The target was a Mycobacterium protein described only as a conserved protein. Its binding site spanned a helical region, an adjoining loop and a stretch of β-sheet, offering both nonpolar side chains and exposed backbone.

Target sequence: MPVVVVATLTAKPESVDTVRDILTRAVDDVHREPGCQLYALHETGETFIFVEQWADAEALKAHSGAPAVATMFTAAGEHLVGAPDIKLLQPVPAGDPSKGQLRR

The binder was a nanobody of 124 residues, starting from this sequence: EVQLLESGGGEVQPGGSLRLSCAASGFTFDPIFDSWYRQAPGKQREWVSYIGSEDVTNYAESVKGRFTISRDNAKNTLYLQMSSLRAEDTAVYYCAKLVVDDDVLLRTDNGTVWGQGTLVTVKP

Predicted structure:
Amino acid sequence: MPVVVVATLTAKPESVDTVRDILTRAVDDVHREPGCQLYALHETGETFIFVEQWADAEALKAHSGAPAVATMFTAAGEHLVGAPDIKLLQPVPAGDPSKGQLRR
Amino acid sequence: EVQLLESGGGEVQPGGSLRLSCAASGFTFDPIFDSWYRQAPGKQREWVSYIGSEDVTNYAESVKGRFTISRDNAKNTLYLQMSSLRAEDTAVYYCAKLVVDDDVLLRTDNGTVWGQGTLVTVKP
């Protein structure tokens, strides 16, 4: 069963550009991870949001221990205001498959 | 079943120290990060500290320099060493852990497991 993740990271005001750079660098490596179906970075103000889809819970579990996440968190950790907020979601496909789910 | 149990709370004088522990059971250890939160009477729960990959730590400004987060992965235990305690630190302290497995996704608050909390009271 696919797992959707919404991860929100809030940068310290003085660190927005630094955090953007760190998070952006991780994307290519995460896209190469087995089972990554979507890993998309978004921003508004000091807030960064990853919208993700993983093939199953095992793929997400592997991602949580993977080098890309470790490197990203090691570099970004001191620049964040608080703990990352992570929501794990199950897709509820509906309507047009190209509009009613993130990835097929 | 995944469970977290906090301990080590109690009553202390200003300037005193306490060490909180959070024992985890019922899962294969694979954390993204481990956190401490606290909730004072009448206030919203607030983040205190986290420890993540490679033991990278971060602290809320109000506790920085006074609190130290650590963990012992062999014992599956998270710690919060608190020193130079102030009346403003009086709160119920909670540990939280993101756990990714099929049962957690179905049964917990979006994969986050919370402990029951341990009360820390710093006398006025």

All structures and changes in binding described here were computed, and none was measured at the bench. Residues are numbered sequentially along each chain, not by an antibody scheme. Each design was made from, and compared with, the best one so far, called the parent.

In the starting model, the binder's CDR1 lay against target Ser64, Phe73, Pro84 and Ile86. CDR2 and framework Trp47 covered residues from target Ala70 to Ala83, while CDR3 reached target Val3, Leu60, Lys61, Ile86 and Lys87.

In the design carrying Leu98 to Gly, in CDR3, the predicted interaction with the target was greatly weakened. Leucine had rested against target Ile86, whereas glycine only grazed target Leu88, and the nanobody adopted a different pose. Removing the side chain probably took away a nonpolar support and loosened the base of the loop.

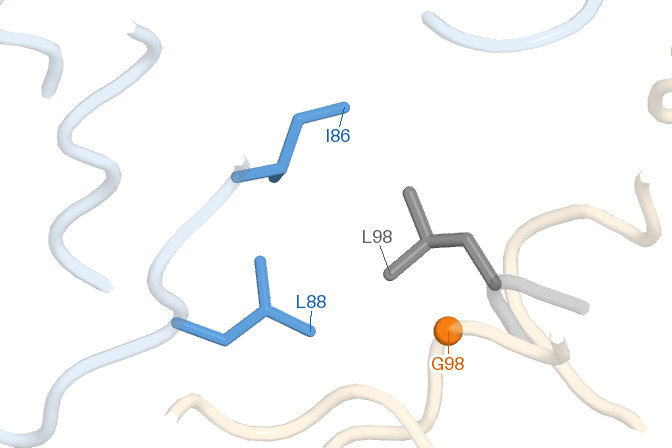
Binder Leu98 to Gly, with the old side chain in gray, the new residue in orange and target Ile86 and Leu88 in blue. Here and below, any dashes link polar atoms that lie close in one sampled model; the text counts only contacts that most of the models share.

Next to the parent, the design with Phe33 to Arg in CDR1 and Asn58 to Asp in CDR2 was predicted to bind far worse. Phe33 had touched target Phe73, Pro84 and Ile86, and Asn58 had hydrogen-bonded to the backbone of target Gly77 and Leu80. The mutant could not be placed reliably, so its contacts were unknown. Aspartate cannot donate hydrogen bonds as asparagine does, which may have contributed.

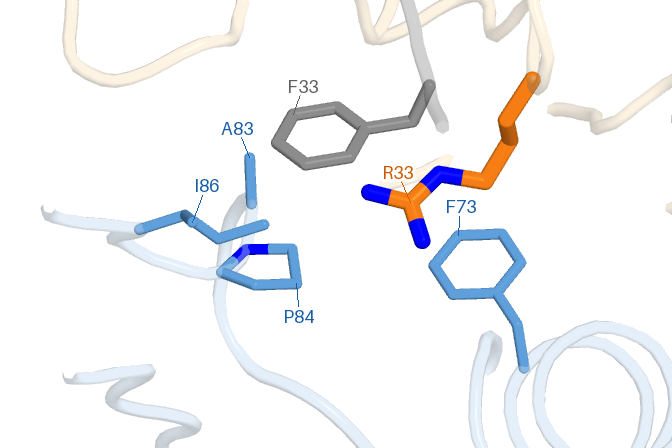
Binder Phe33 to Arg, with target Phe73, Ala83, Pro84 and Ile86.

When the binder took on Glu54 to Arg in CDR2 and Asn110 to Gly in CDR3, the result was an improvement in predicted binding. Glu54 had scarcely reached target Thr74, but arginine hydrogen-bonded to the backbone of target Gly65 and lay against Pro67 and Ala70. Asn110 had leaned on target Lys87, whereas glycine formed a backbone-to-backbone hydrogen bond with target Leu88. Binder Ser53 also gained a bond to the target backbone, while Tyr50 lost one. Both mutations were carried forward, their separate contributions unknown.

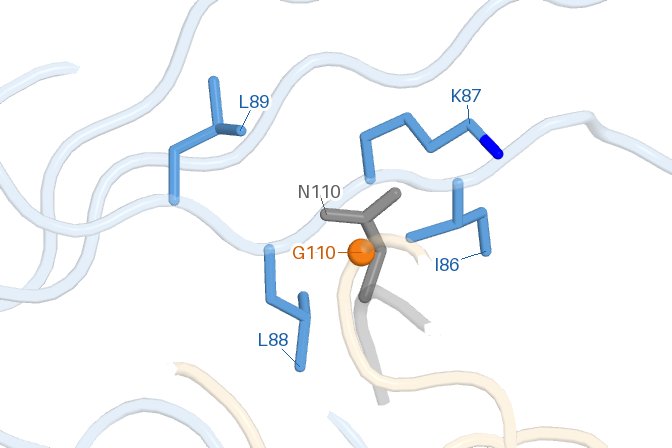
Binder Asn110 to Gly beside target Ile86, Lys87, Leu88 and Leu89.

By the model's reckoning, Arg54 to Gly with Gly110 to Asn made a much weaker binder than the new parent. Gly54 kept only a glancing contact with target Ala70, and Asn110 again leaned on target Lys87 without the bond to Leu88. Losing both backbone attachments plausibly explained the decline.

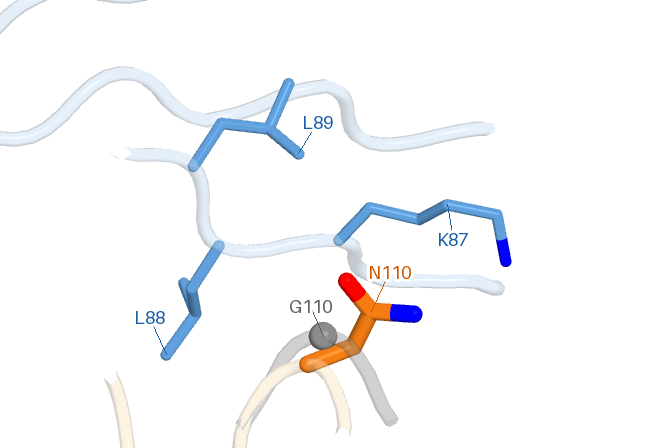
Binder Gly110 to Asn beside target Lys87, Leu88 and Leu89.

For Phe33 to Arg with Asp109 to Pro, in CDR3, the prediction was unchanged binding, and the parent was retained. Arginine gave up the ring's contact with target Phe73 but stayed against Ile86 and hydrogen-bonded to the backbone of Pro84. Proline lost the aspartate's salt bridge to target Lys87. Arg33 was thus tolerable here, casting suspicion on Asp58 in the earlier pair, although the parents differed.

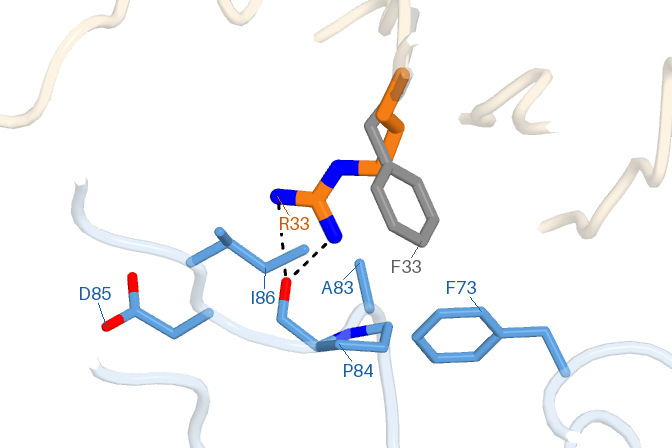
Binder Phe33 to Arg, with target Phe73 and Ala83 through Ile86.

With Pro31 to Tyr in CDR1 and Gly111 to Arg in CDR3, the modelled interaction was sharply weakened. Neither position had much contact before or after, yet binder Ile32, Leu98 and Val100 lost touch with target Ser64, Leu88 and Ala57, respectively. Proline and glycine have unusual backbone preferences and may have shaped the loops that presented those residues.

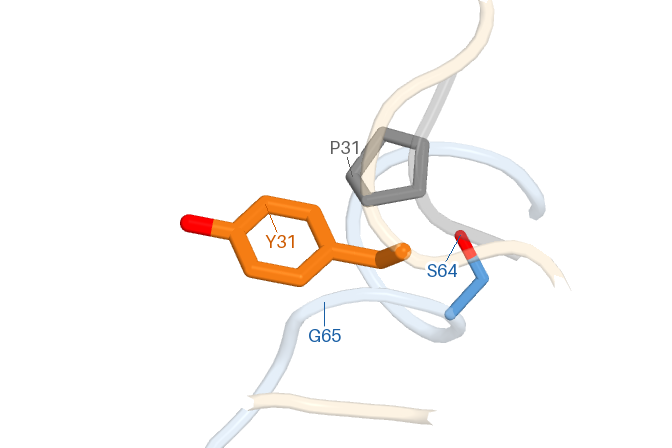
Binder Pro31 to Tyr near target Ser64 and Gly65.

Compared with the parent, the design with Leu105 to Ile, in CDR3, was predicted to bind better. Leucine had touched target Val3 and Leu88, and isoleucine touched Leu88 and Leu89. The two are equal in size, so branching closer to the backbone probably suited this strand surface. The mutation was kept.

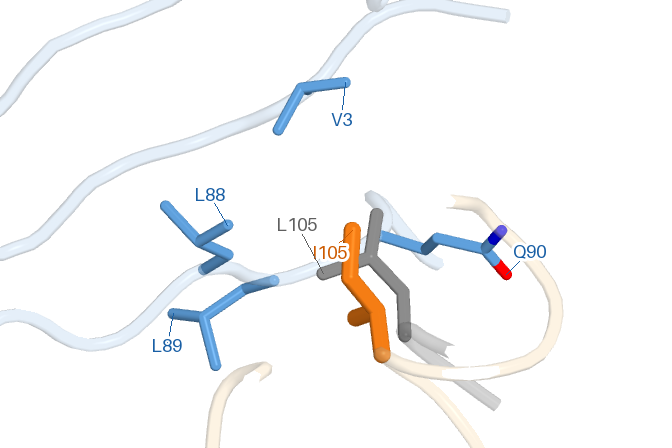
Binder Leu105 to Ile, with target Val3, Leu88, Leu89 and Gln90.

Giving the binder Arg54 to Trp brought no appreciable change in computed binding. Tryptophan preserved the hydrogen bond to target Gly65 and the contacts with Pro67 and Ala70. This suggested that a large side chain bearing a hydrogen-bond donor mattered more than positive charge. The parent kept arginine.

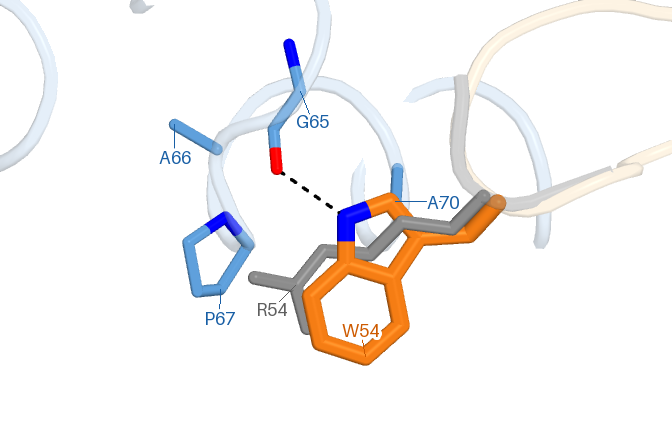
Binder Arg54 to Trp, with target Gly65, Ala66, Pro67 and Ala70.

The model judged the design with Asn58 to Gly and Ile105 to Leu a weaker binder than the parent. Glycine lost the hydrogen bond to target Gly77, and Leu105 touched target Gln90 instead of Leu89. The pose shifted, rearranging CDR1 and framework contacts. Because leucine had already fared worse than isoleucine, the cost of Gly58 itself was uncertain.

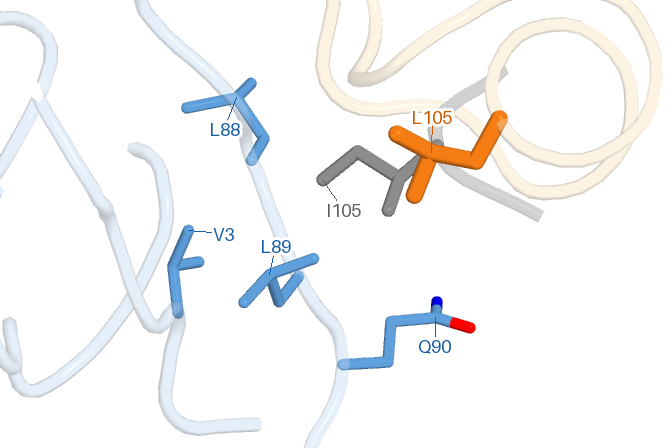
Binder Ile105 to Leu, with target Val3, Leu88, Leu89 and Gln90.

For Leu106 to Ile, in CDR3, predicted binding was level with the parent, which remained in place. Both side chains rested on target Gln90, a contact apparently indifferent to where the chain branched.

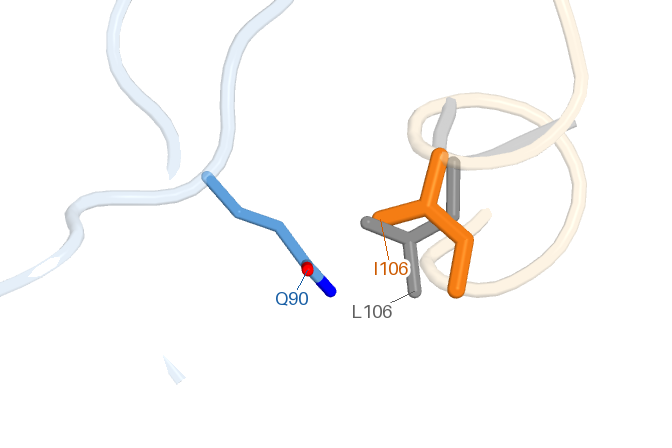
Binder Leu106 to Ile beside target Gln90.

In the design with Val56 to Ile, in CDR2, the computed interaction was preserved. Valine had touched target Ala70 and Phe73, while isoleucine touched only Ala70. The extra carbon seemed to find no useful surface, and the mutation was not kept.

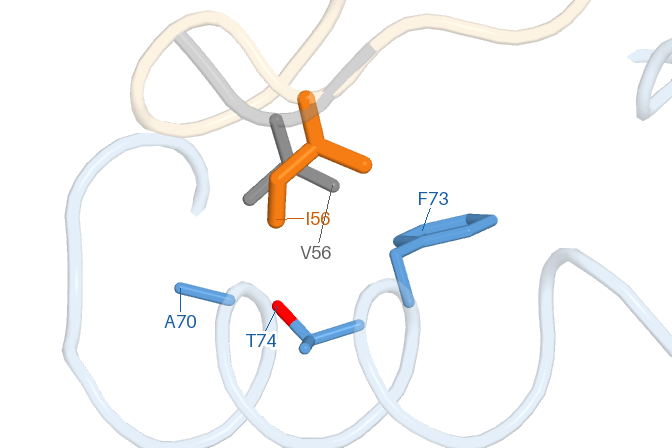
Binder Val56 to Ile, with target Ala70, Phe73 and Thr74.

Set against the parent, the CDR2 design with Ser53 to Tyr and Arg54 to Ser was expected to bind worse. Tyrosine retained the bond to the backbone of target Ser64 and spread over Val69, Ala70 and Phe73. Ser54 hydrogen-bonded to target Thr74, abandoning Gly65, Pro67 and Ala70. The added aromatic contact may not have repaid the loss of arginine's reach.

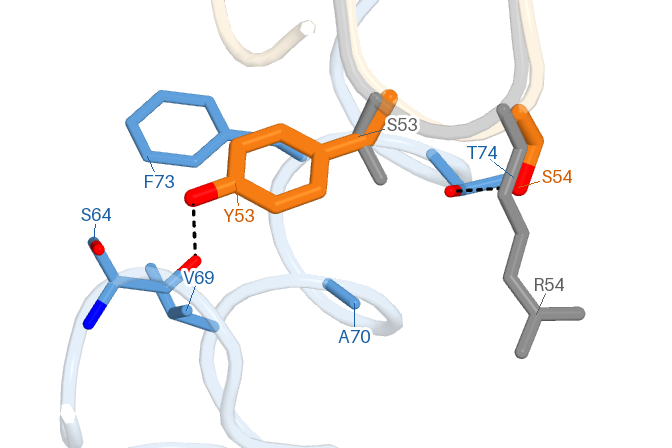
Binder Ser53 to Tyr and Arg54 to Ser, with the old binder laid onto the new pose beside target Ser64, Val69, Ala70, Phe73 and Thr74.

Introducing Ile105 to Thr and Gly110 to Ser resulted in a predicted loss of binding. The smaller, more polar threonine held target Leu88 but lost Leu89. Serine kept the backbone bond to target Leu88 and pressed on Lys87, whose salt bridge with binder Asp109 disappeared. Either reduced nonpolar contact or crowding beside the strand could have been responsible.

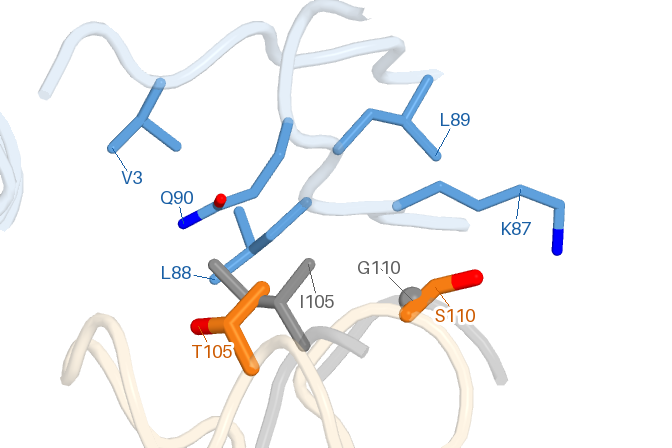
Binder Gly110 to Ser and Ile105 to Thr, with target Val3 and Lys87 through Gln90.

As modelled, Asp109 to Pro alone gave as good a binder as the parent, and was not adopted. The salt bridge to target Lys87 vanished with no lasting contact in its place. Surface ion pairs often yield little net benefit because water competes for both charges, and this may have been such a case.

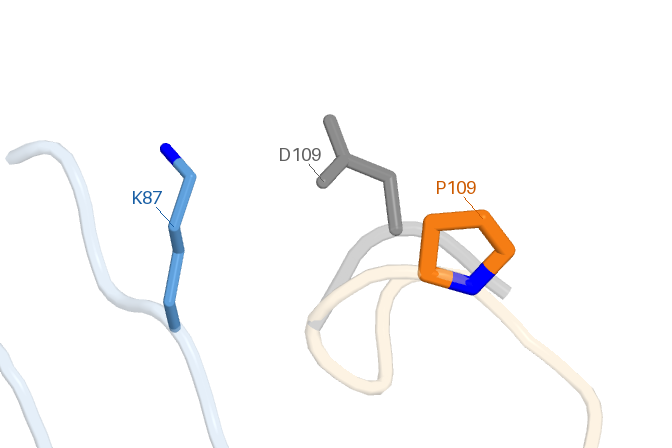
Binder Asp109 to Pro beside target Lys87.

For Asn58 to Arg with Val100 to Ala, in CDR3, the prediction was improved binding. Asn58 had bonded to the backbone of target Gly77, whereas arginine also reached that of Leu80 and Gly82, its guanidinium group being well suited to a loop's exposed carbonyls. Alanine kept valine's contact with target Leu60 but shed Ala57, Lys61 and Leu88. Elsewhere, binder Lys64 formed a salt bridge with target Glu78, and Ile105 reached target Val3. Both mutations entered the parent, and neither could be credited alone.

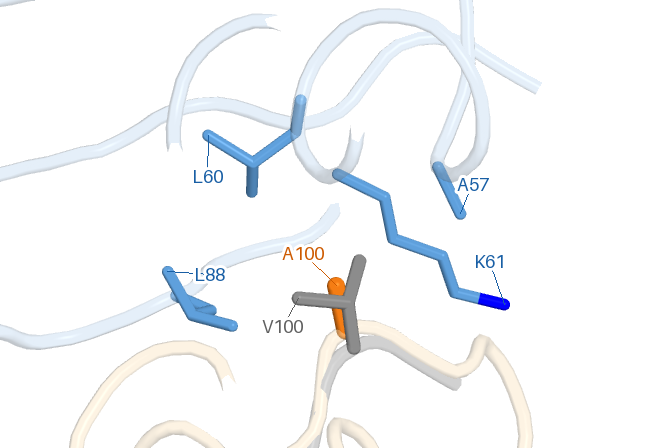
Binder Val100 to Ala, with target Ala57, Leu60, Lys61 and Leu88.

In the design combining Ala100 to Leu and Gly110 to Asn, the predicted interaction was much weaker. Leucine added contacts with target Lys61 and Leu88, and asparagine met target Lys87 while retaining the backbone bond to Leu88. However, binder Ile32, Val56 and Ile105 lost target Leu60, Ala70 and Val3, respectively. Added bulk may have kept the wider interface from seating closely.

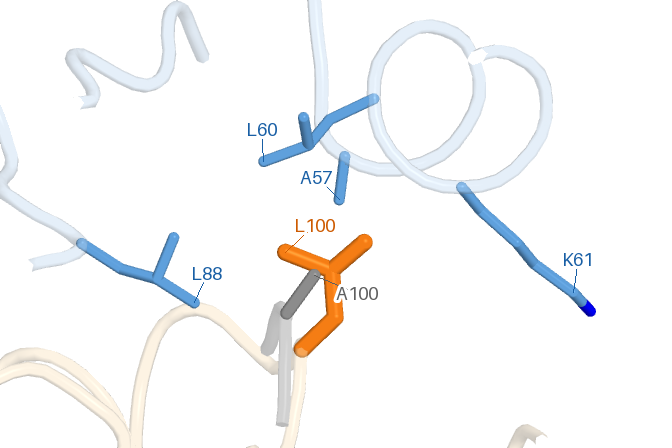
Binder Ala100 to Leu, with target Ala57, Leu60, Lys61 and Leu88.

Beside the parent, the design with Arg54 to Asp and Asp109 to Trp bound far worse in the model. Asp54 only brushed target Gly65, and Trp109 exchanged the bridge to target Lys87 for a marginal contact with Leu88. The pose shifted, and binder Ser53 and Val56 lost their packing on the helix. Since the bridge had seemed dispensable, the short, acidic Asp54 was a likely cause, though tryptophan's bulk could not be excluded.

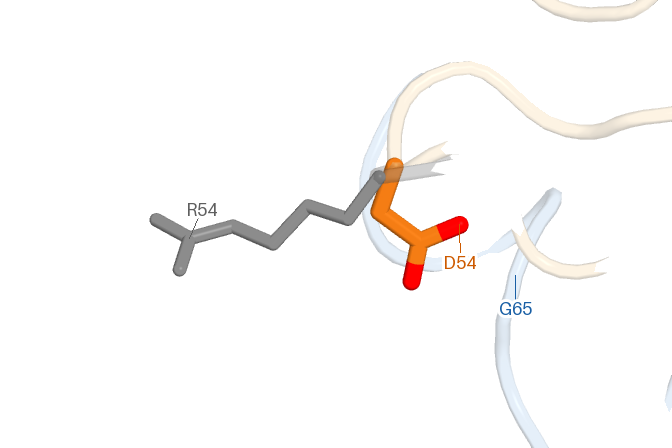
Binder Arg54 to Asp near target Gly65, with the old binder laid onto the new pose.

When the binder took on Ala100 to Phe alone, predicted binding fell. The ring reached beyond target Leu60 to Lys61, Ser64 and Leu88, but binder Ile32 lost target Leu60, and Val56 lost target Ala70 and Phe73. This single mutation supported the inference that bulk here gained local contacts at the expense of others.

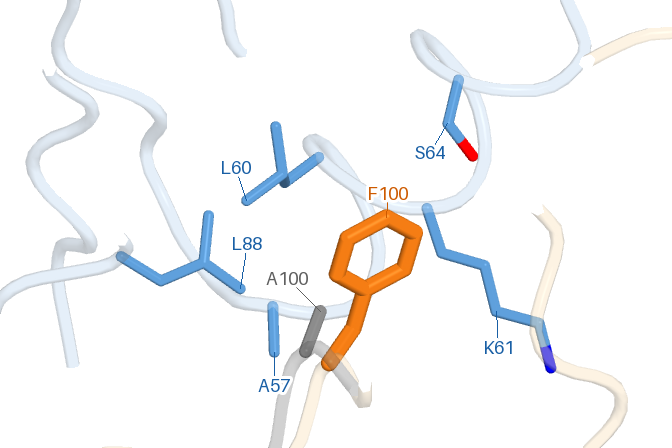
Binder Ala100 to Phe, with target Ala57, Leu60, Lys61, Ser64 and Leu88.

By the model's estimate, Leu98 to Phe with Val99 to Phe, both in CDR3, made a far weaker binder than the parent. Their own contacts did not explain it, as Phe98 still met target Ile86 and Leu88 and position 99 remained marginal. Binder Ile32, Phe33 and Ser53 lost packing, perhaps because the rings disturbed neighbouring loops.

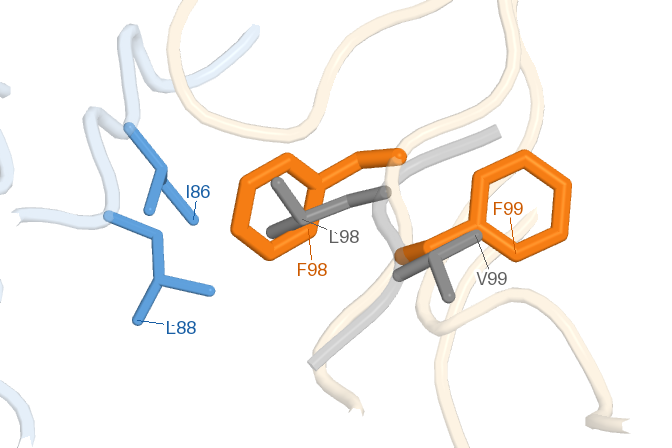
Binder Leu98 to Phe and Val99 to Phe, with target Ile86 and Leu88.

The best design overall carried Glu54 to Arg, Asn58 to Arg, Val100 to Ala, Leu105 to Ile and Asn110 to Gly. Its interface was modelled with confidence, and it was predicted to bind far better than the starting nanobody.

Final sequence: EVQLLESGGGEVQPGGSLRLSCAASGFTFDPIFDSWYRQAPGKQREWVSYIGSRDVTRYAESVKGRFTISRDNAKNTLYLQMSSLRAEDTAVYYCAKLVADDDVILRTDGGTVWGQGTLVTVKP

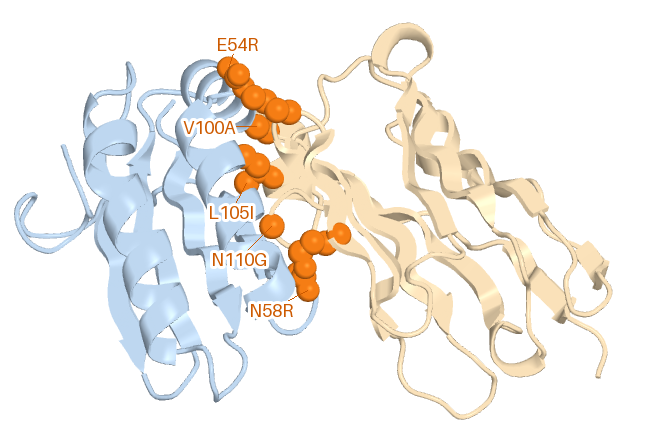
The final complex, with the target in pale blue, the binder in pale orange and side chains that differ from the start as orange spheres.

Taken together, the predictions favored a binder that engaged the target's exposed backbone and fitted closely against its nonpolar surface. In CDR2, this meant long hydrogen-bond donors: arginine or tryptophan at position 54 for target Gly65, and arginine at 58 for target Gly77, Leu80 and Gly82. In CDR3, it meant aliphatic Leu98 and Ile105 against the target's strands, a small residue at 100 beside target Leu60, and glycine at 110 alongside target Leu88. The preferences at 58 and 110 rested only on paired mutations.

Binder positions 56 and 106 tolerated conservative changes, and the salt bridge from 109 was expendable. The predictions disfavored bulk at 100 and removal of the side chain at 98, along with designs that put short or acidic residues at 54 or 58, added a side chain at 110, placed aromatic rings at both 98 and 99, or replaced Pro31 and Gly111 together.